Fitting a Helical Minibinder to the Loops of a Rieske Protein

A surface made mostly of loops poses an awkward chemical problem. It mixes greasy side chains with exposed backbone groups, and a binder has to cover the former without stranding the latter away from water. The surface in this case belonged to a Rieske domain-containing protein from a Porphyromonadaceae bacterium, and the binder was a helical miniprotein of 64 residues. Every structure and every effect on binding described here was predicted by computation, and none was measured.

The target sequence, possibly one domain of the full protein: MGVLPSCDNVNDERIPYAPVYITFATEAEWRLYGTPAASDVRRFIKSEKLPARFPYTAMSETGFGGVMLVCDAMGENRAFDLACPVEVSQQVRIYVPEGEINARCPVCGSTYDIMSGYGHPLSGPAQKDGYWLKTYHVSYTGRPLEYIVVTR

The starting binder: QSEKVRKQYKVNKKLYKQYIKMMSDKKKLKQIKKLYKKAKKAYKKGGSESELRKISKELIEVYQ

Backbone model:
């Protein structure tokens, strides 16, 4: 495992608090809607009913701008708020351009490393000011109807 | 080769492409190029997801 990026000027508090609760009831549901393989990326936005046909419940919460679920280069599942920490708007959401491996803000152009597990900025205004993506947690619970859960 | 193996190899390729653009250290560039050649050889010979993931870890470690 390599050395973590410098923690100097880390700021992951720009994204306002919002609850996160996304469940994958079974392994089959995880394979259909989740991120089972390295570099898989999914965006979860309950208000937009994305991903299509994902079985959200009344308890589901997708954070401030939504949740980006990622299987990183190590095969570990990571979750980040979709809101760009530079723009701090629920509607300005990071995405991964086709064929690329980093997340990008469509407004300010900042890029973020989603493959090494930390969501740190790589370029643009976010890199200059040290604005990291807001990270959430992905857990394998062993509980009925909660094969995998994403929480704050 | 399975879909997971193919995706892991594609991760190695994408990490390589990103790192050669961003890295200025000549010694690290040589290491990154060697690691990617290793990934290509392993993939062509039917290498496992585990073998290719190990290379992804090494690429990240050299870059950082």
């Amino acid at each position: 495992m390599g050395v973590l990026p410098s923690c100097d000027n880390v700021n992951d508090e720009r994204i306002p608090y919002a609850p996160v609760y996304i469940t994958f009831a079974t392994e089959a549901e995880w394979r259909l809607y989740g991120t089972p393989a390295a570099s898989d990326v999914r965006r979860f936005i309950k208000s937009e009913k994305l991903p299509a046909r994902f079985p959200y419940t009344a308890m589901s919460e997708t954070g401030f701008g939504g949740v980006m679920l990622v299987c990183d280069a190590m095969g570990e599942n990571r979750a980040f708020d979709l809101a760009c920490p530079v723009e701090v708007s629920q509607q300005v959401r990071i995405y991964v351009p086709e064929g690329e491996i980093n997340a990008r803000c469509p407004v300010c152009g900042s890029t973020y490393d989603i493959m090494s597990g930390y969501g740190h900025p790589l370029s643009g205004p976010a890199q200059k000011d040290g604005y990291w993506l807001k990270t959430y947690h992905v857990s394998y619970t062993g509980r009925p109807l909660e094969y995998i859960v994403v929480t704050r | 080769q399975s879909e997971k193996v193919r995706k892991q190899y594609k991760v190695n390729k994408k990490l390589y492409k990103q790192y050669i653009k961003m890295m200025s250290d000549k010694k690290k560039l040589k290491q990154i190029k060697k690691l990617y050649k290793k990934a290509k050889k392993a993939y062509k010979k039917g290498g496992s997801e585990s073998e290719l993931r190990k290379i992804s870890k090494e690429l990240i470690e050299v870059y950082q």

At the outset, the binder's first helix did much of the touching. Its K7 lay against target A37 and formed a salt bridge with D40, while its Q8 hydrogen-bonded to the backbone of target A73. Binder V11 rested on the target's A38, S39 and A73, binder K14 and L15 met target I101, and binder Q18 hydrogen-bonded to target N102. From the third helix, R53, K57 and I60 gathered around target M74.

Each candidate was built on the running best and compared with it. Every swap names a binder residue.

The first candidate was I60->M, in the third helix, where the isoleucine had leaned on target M74. Computed binding went down. The methionine met target A73 and M115 instead, which suggested that those contacts were a poor trade for a compact, branched side chain against M74.

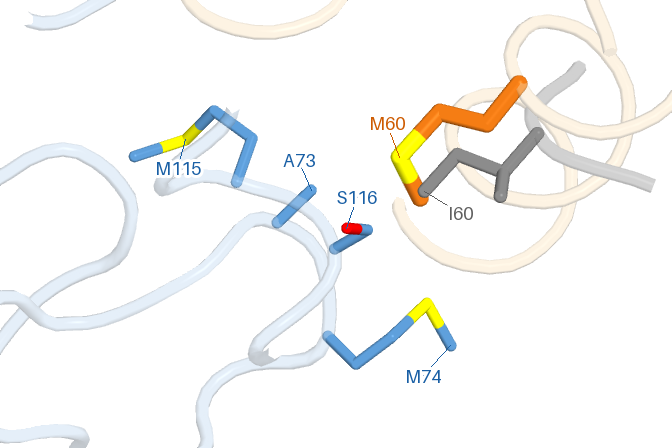
I60->M near target A73, M74, M115 and S116, with the old side chain gray, the new one orange and target residues blue. Here and below, any dashes link polar atoms that lie close in one sampled model; a bond that most other predictions lack is treated as absent in the text.

Next came R53->D, replacing an arginine that lay along target M74 and hydrogen-bonded to its backbone. Computed binding went down sharply, and the binder could no longer be placed reliably. Aspartate is much shorter and oppositely charged, so it probably could supply neither the reach nor the polar character of arginine.

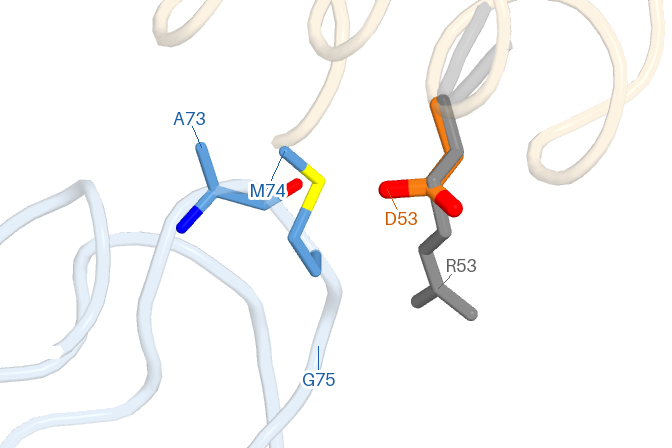
R53->D, laid onto the earlier design's pose, with target A73, M74 and G75.

E61->A changed a third-helix glutamate that had no lasting contact with the target. Computed binding went up, and this candidate became the running best. The alanine made no steady contact either, but binder S56 now touched target A73, and binder R53 reached G75 while giving up its hydrogen bond to M74. These contacts did not clearly explain the gain, though alanine favors helices and may have helped this one settle.

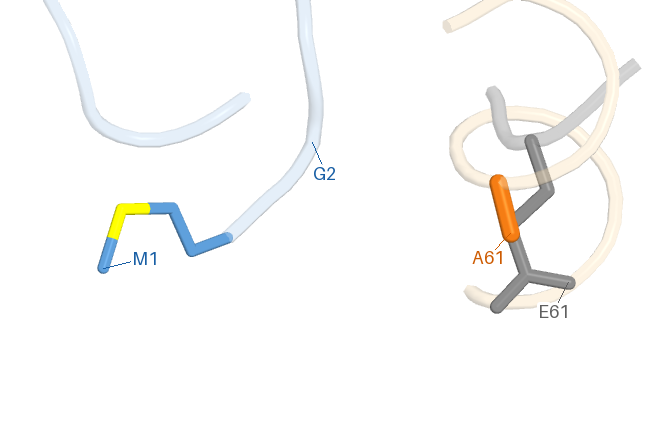
E61->A, shown with target M1 and G2.

With A61 in place, K14->H + R53->V altered both contacting helices. The lysine had rested on target I101, and the arginine on M74 and G75. The pair sent computed binding far down and left no dependable pose. Both replacements gave up length and a reliable positive charge, but their effects could not be separated.

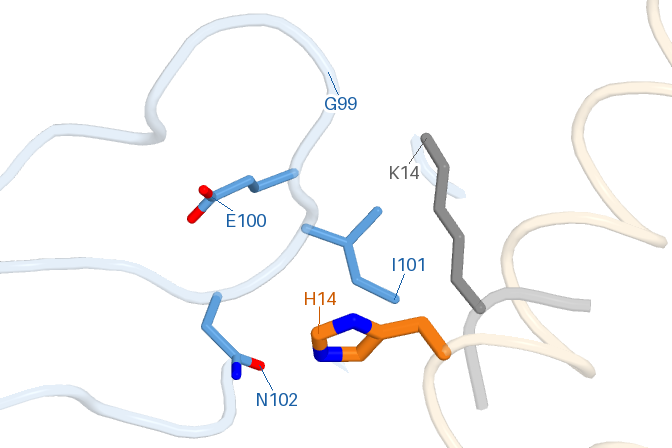
K14->H among target G99, E100, I101 and N102.

In K57->V + Q64->T, the lysine had lain against target M74, and the terminal glutamine against target L4. Here computed binding went down steeply, with the binder's position left uncertain. Short, beta-branched residues may have failed to span the gaps that the longer ones had crossed, at either position or both.

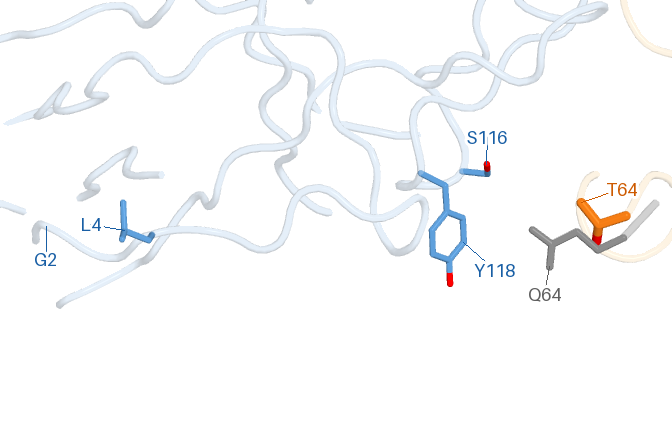
Q64->T with target G2, L4, S116 and Y118.

Q8->V + L15->I turned to the first helix, where the glutamine bonded to the backbone of target A73 and the leucine covered I101. Computed binding went down by a wide margin, and no convincing complex emerged. Valine has no side-chain group for that hydrogen bond, and isoleucine branches closer to the helix than leucine does. Either difference could have mattered.

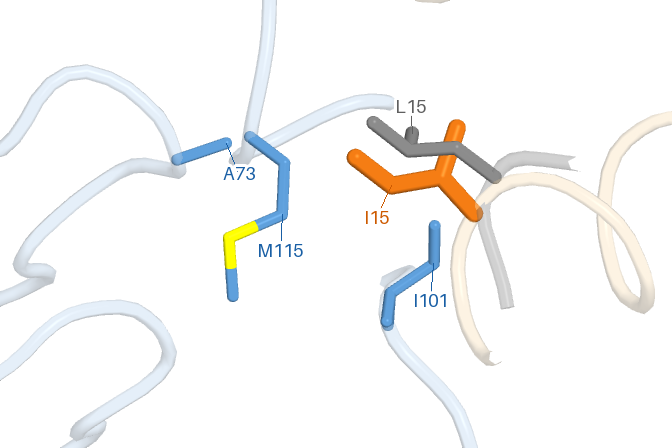
L15->I beside target A73, I101 and M115.

R53->Y put an aromatic ring where the arginine had stretched over target M74 and G75. On its own, this swap drove computed binding far down, and the pose became unreliable. Since a large neutral residue had now failed as well as a small acidic one, the position probably called for something long, flexible and positive. The acidic D72 and E76 flanking this target segment would fit that reading.

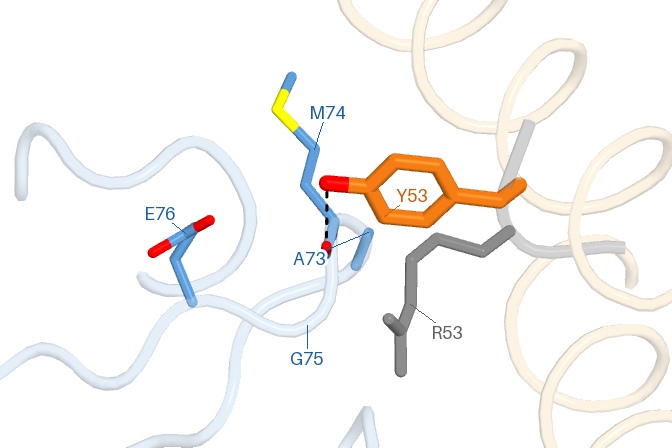
R53->Y near target A73, M74, G75 and E76.

K4->N + K14->I replaced a lysine that only grazed target P36 and A37, along with the one resting on I101. There was a large downward move in computed binding, with no trustworthy placement. The pair removed positive charge and shortened both side chains, but the contacts could not say which loss mattered.

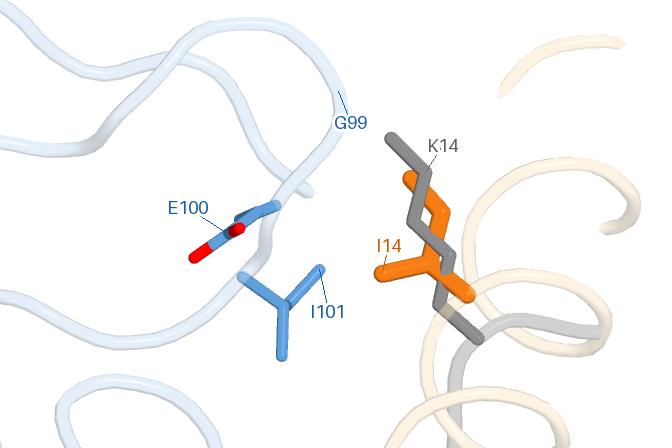
K14->I with target G99, E100 and I101.

V11->D + R53->Y combined the tyrosine, again replacing the arginine on target M74 and G75, with a swap of the valine nestled against A38, S39 and A73. Computed binding went a long way down, and the binder found no settled position. Burying a carboxylate there would probably be costly, but the tyrosine alone had been enough for such a result.

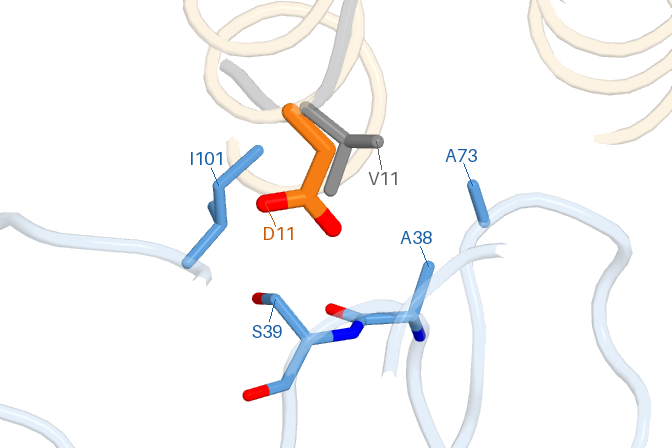
V11->D, laid onto the earlier design's pose, with target A38, S39, A73 and I101.

Q18->L + K57->F brought hydrophobic residues to the glutamine's place at target N102 and the lysine's place at M74. Down went computed binding, and heavily, with no credible pose remaining. Leucine could not keep the hydrogen bond to N102, and a rigid ring may have fitted poorly where a flexible chain had been.

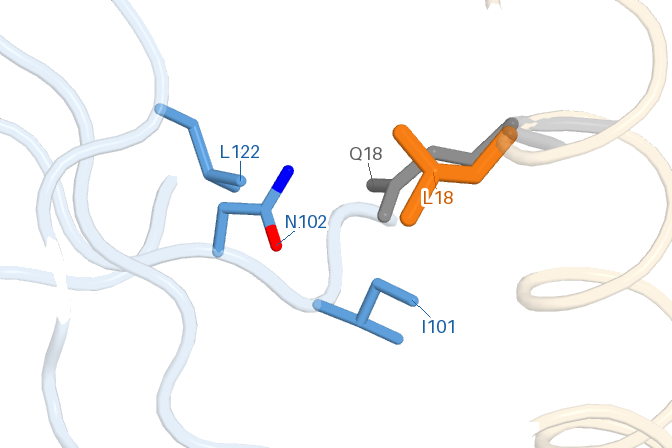
Q18->L, laid onto the earlier design's pose, with target I101, N102 and L122.

L15->V + Q18->T shortened residues a helical turn apart, the leucine on target I101 and the glutamine bonded to N102. Computed binding went down markedly. The valine still touched I101 and also met M115, but the threonine merely skimmed I101, N102 and L122. Elsewhere, binder S56 gained a hydrogen bond to the backbone of target A73, and binder Q64 left target L4. The missing bond to N102 was a plausible cause, though this pair did not isolate it.

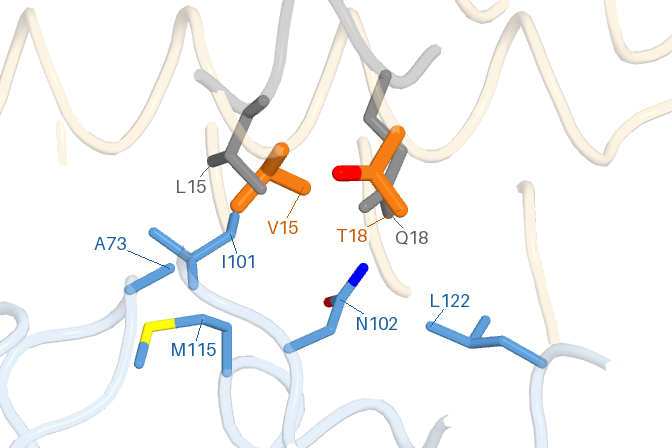
L15->V + Q18->T with target A73, I101, N102, M115 and L122.

L15->F + R53->E enlarged the residue on target I101 and reversed the charge of the one on M74 and G75. This combination took computed binding far down and yielded no dependable arrangement. The glutamate echoed the earlier aspartate at position 53, so the result said little about phenylalanine itself.

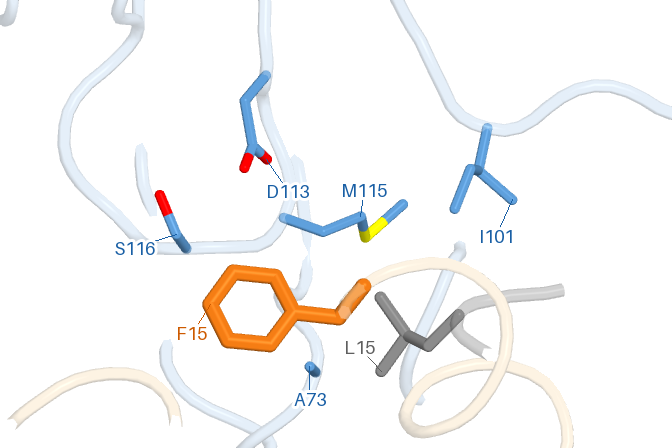
L15->F among target A73, I101, D113, M115 and S116.

K57->G removed the entire side chain that had flanked target M74. Computed binding went down substantially. The glycine hardly reached M74, and other contacts vanished too: binder R53 with target G75, binder S56 with target A73, and binder Q64 with target L4. The lysine's hydrocarbon stem had probably served as a packing surface, and glycine may also have loosened the helix.

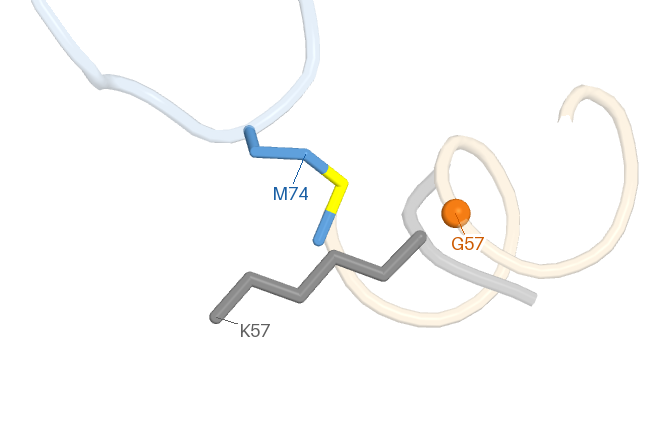
K57->G next to target M74.

R53->M + S56->K changed the arginine over target M74 and G75 together with the small serine against A73. The outcome was a steep step down in computed binding, without a well-defined pose. Methionine kept much of the length but none of the charge, while lysine may have been too large for the space beside A73.

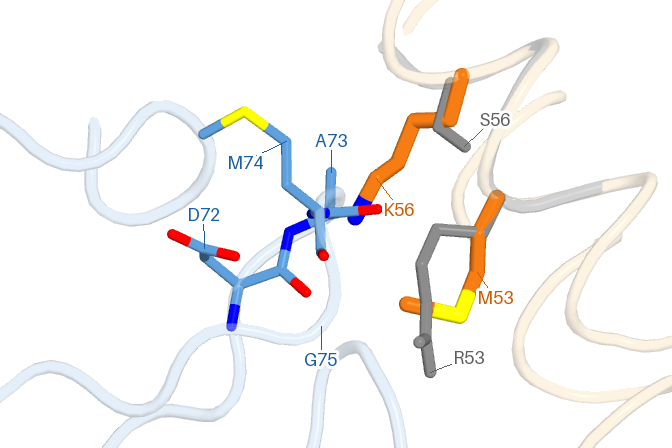
R53->M + S56->K, laid onto the earlier design's pose, with target D72, A73, M74 and G75.

L15->T + Q18->W revisited the leucine on target I101 and the glutamine paired with N102. Computed binding went far down, and the binder's placement was again in doubt. Threonine offered less nonpolar surface and tryptophan added considerable bulk, so either might have spoiled the fit.

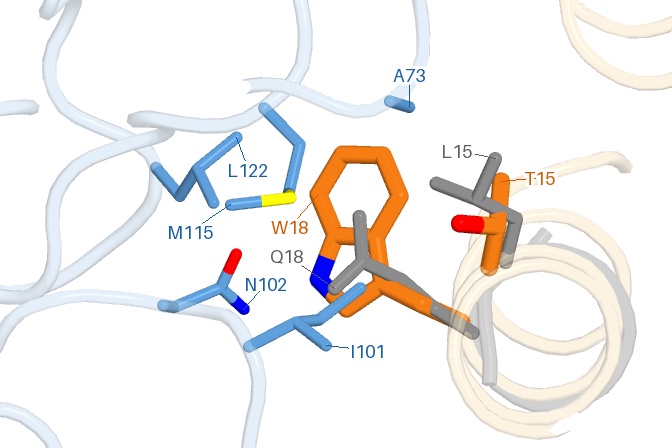
L15->T + Q18->W, laid onto the earlier design's pose, with target A73, I101, N102, M115 and L122.

M22->R + S56->V replaced a first-helix methionine that brushed target L122 and the serine that sat against A73. With these swaps computed binding went up, and the candidate, still carrying A61, became the running best. The arginine likewise only brushed L122, and the valine stayed on A73. Binder Y19 and Q64 gained hydrogen bonds to target S116, the latter to its backbone, as Q64 left target L4. Binder V11 traded target A38 for M115. A small nonpolar side chain may have suited A73 better than a hydroxyl did, but neither swap was tested alone.

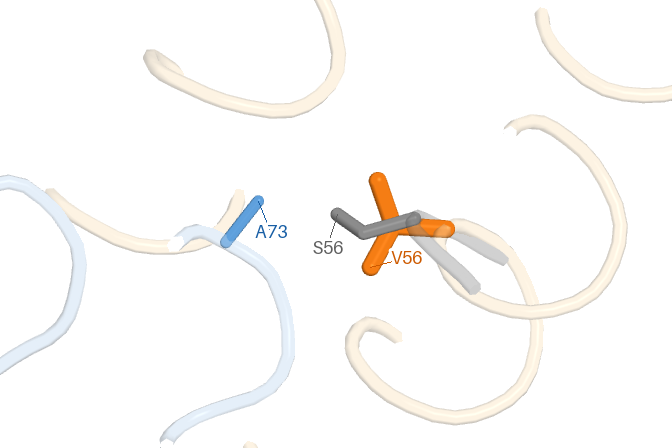
S56->V against target A73.

On that new background came K14->L + L29->I. The lysine touched target I101 and by now also bonded to the backbone of G99, whereas the second-helix leucine had no steady target contact. Computed binding stayed about level, and the running best was kept. L14 held on to I101 without the G99 bond, I29 remained out of steady contact, and binder Q64 lost its bond to target S116. Those hydrogen bonds therefore looked dispensable here, and a nonpolar contact seemed sufficient at position 14.

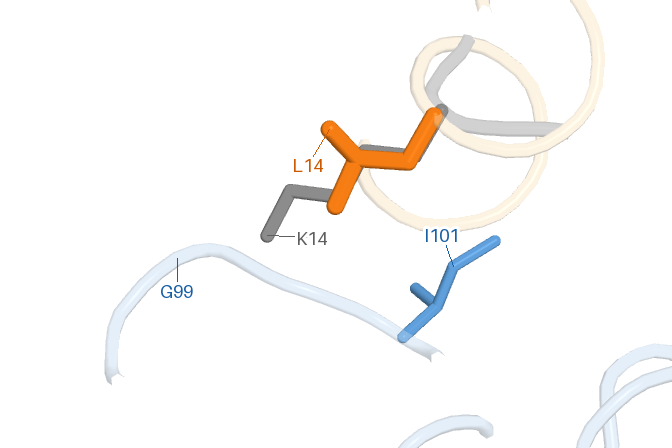
K14->L with target G99 and I101.

Q31->E added a negative charge in the second helix, at a glutamine with no regular target partner. Computed binding was essentially unchanged, so the swap was not carried forward. The glutamate found no partner either, although binder K4 shifted from target P36 to A37 and binder R22 settled against L122. Distance from the interface probably explained the tolerance.

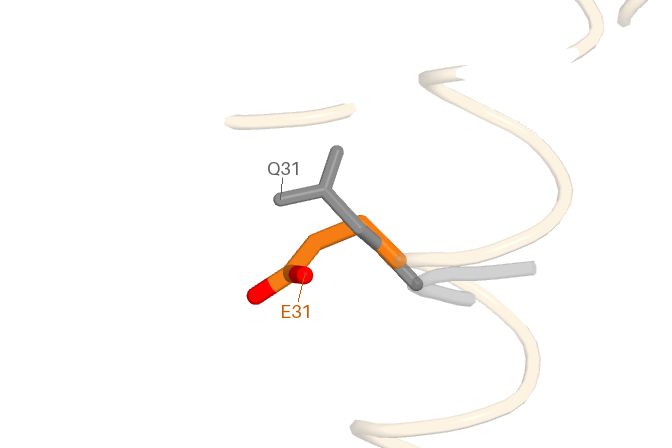
Q31->E, with no target residue close enough to be drawn.

The best design overall was thus the one carrying M22->R + S56->V + E61->A. Its computed binding had gone far up from the start, and its interface was predicted with confidence.

Its sequence: QSEKVRKQYKVNKKLYKQYIKRMSDKKKLKQIKKLYKKAKKAYKKGGSESELRKIVKELIAVYQ

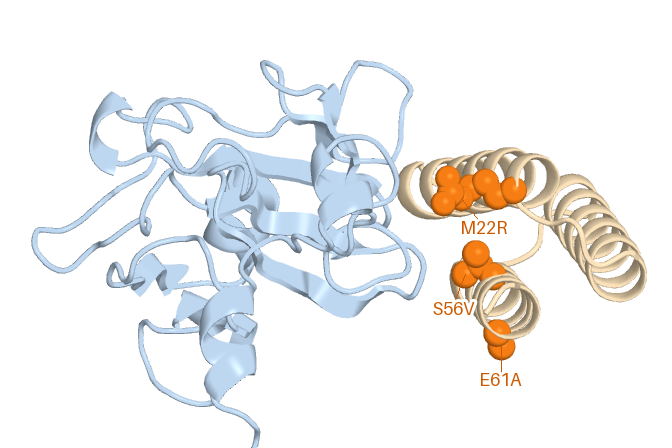
The whole final complex, with the target pale blue, the binder pale orange and the side chains that differ from the start as orange spheres.

Taken together, the predictions favored a binder that surrounded target A73 and M74. The clearest preferences, each tested by single swaps, were a long, positive arginine at binder position 53, lysine rather than glycine at 57, and isoleucine rather than methionine at 60. Alanine was preferred to glutamate at 61, apparently for indirect reasons. A small nonpolar valine at 56 was favored in company with arginine at 22.

Along the first helix, the favored design kept nonpolar V11 against target S39, A73 and M115, and L15 against I101 and S116. Position 14 accepted lysine or leucine beside target I101. Polar binder side chains completed the interface, with K7 meeting target D40, Q8 the backbone of A73, Q18 the side of the site at N102, and Y19 and Q64 meeting S116. Because positions 8, 11, 15 and 18 changed only in pairs, and 7 and 19 never changed, their individual importance remained less certain.

The predictions argued most firmly against an acidic or aromatic residue at 53 and against stripping the side chain from 57. More tentatively, they discouraged reshaping L15 or giving up the glutamines at 8 and 18. What they favored was close nonpolar packing on the target's loops, with polar side chains long enough to reach their partners.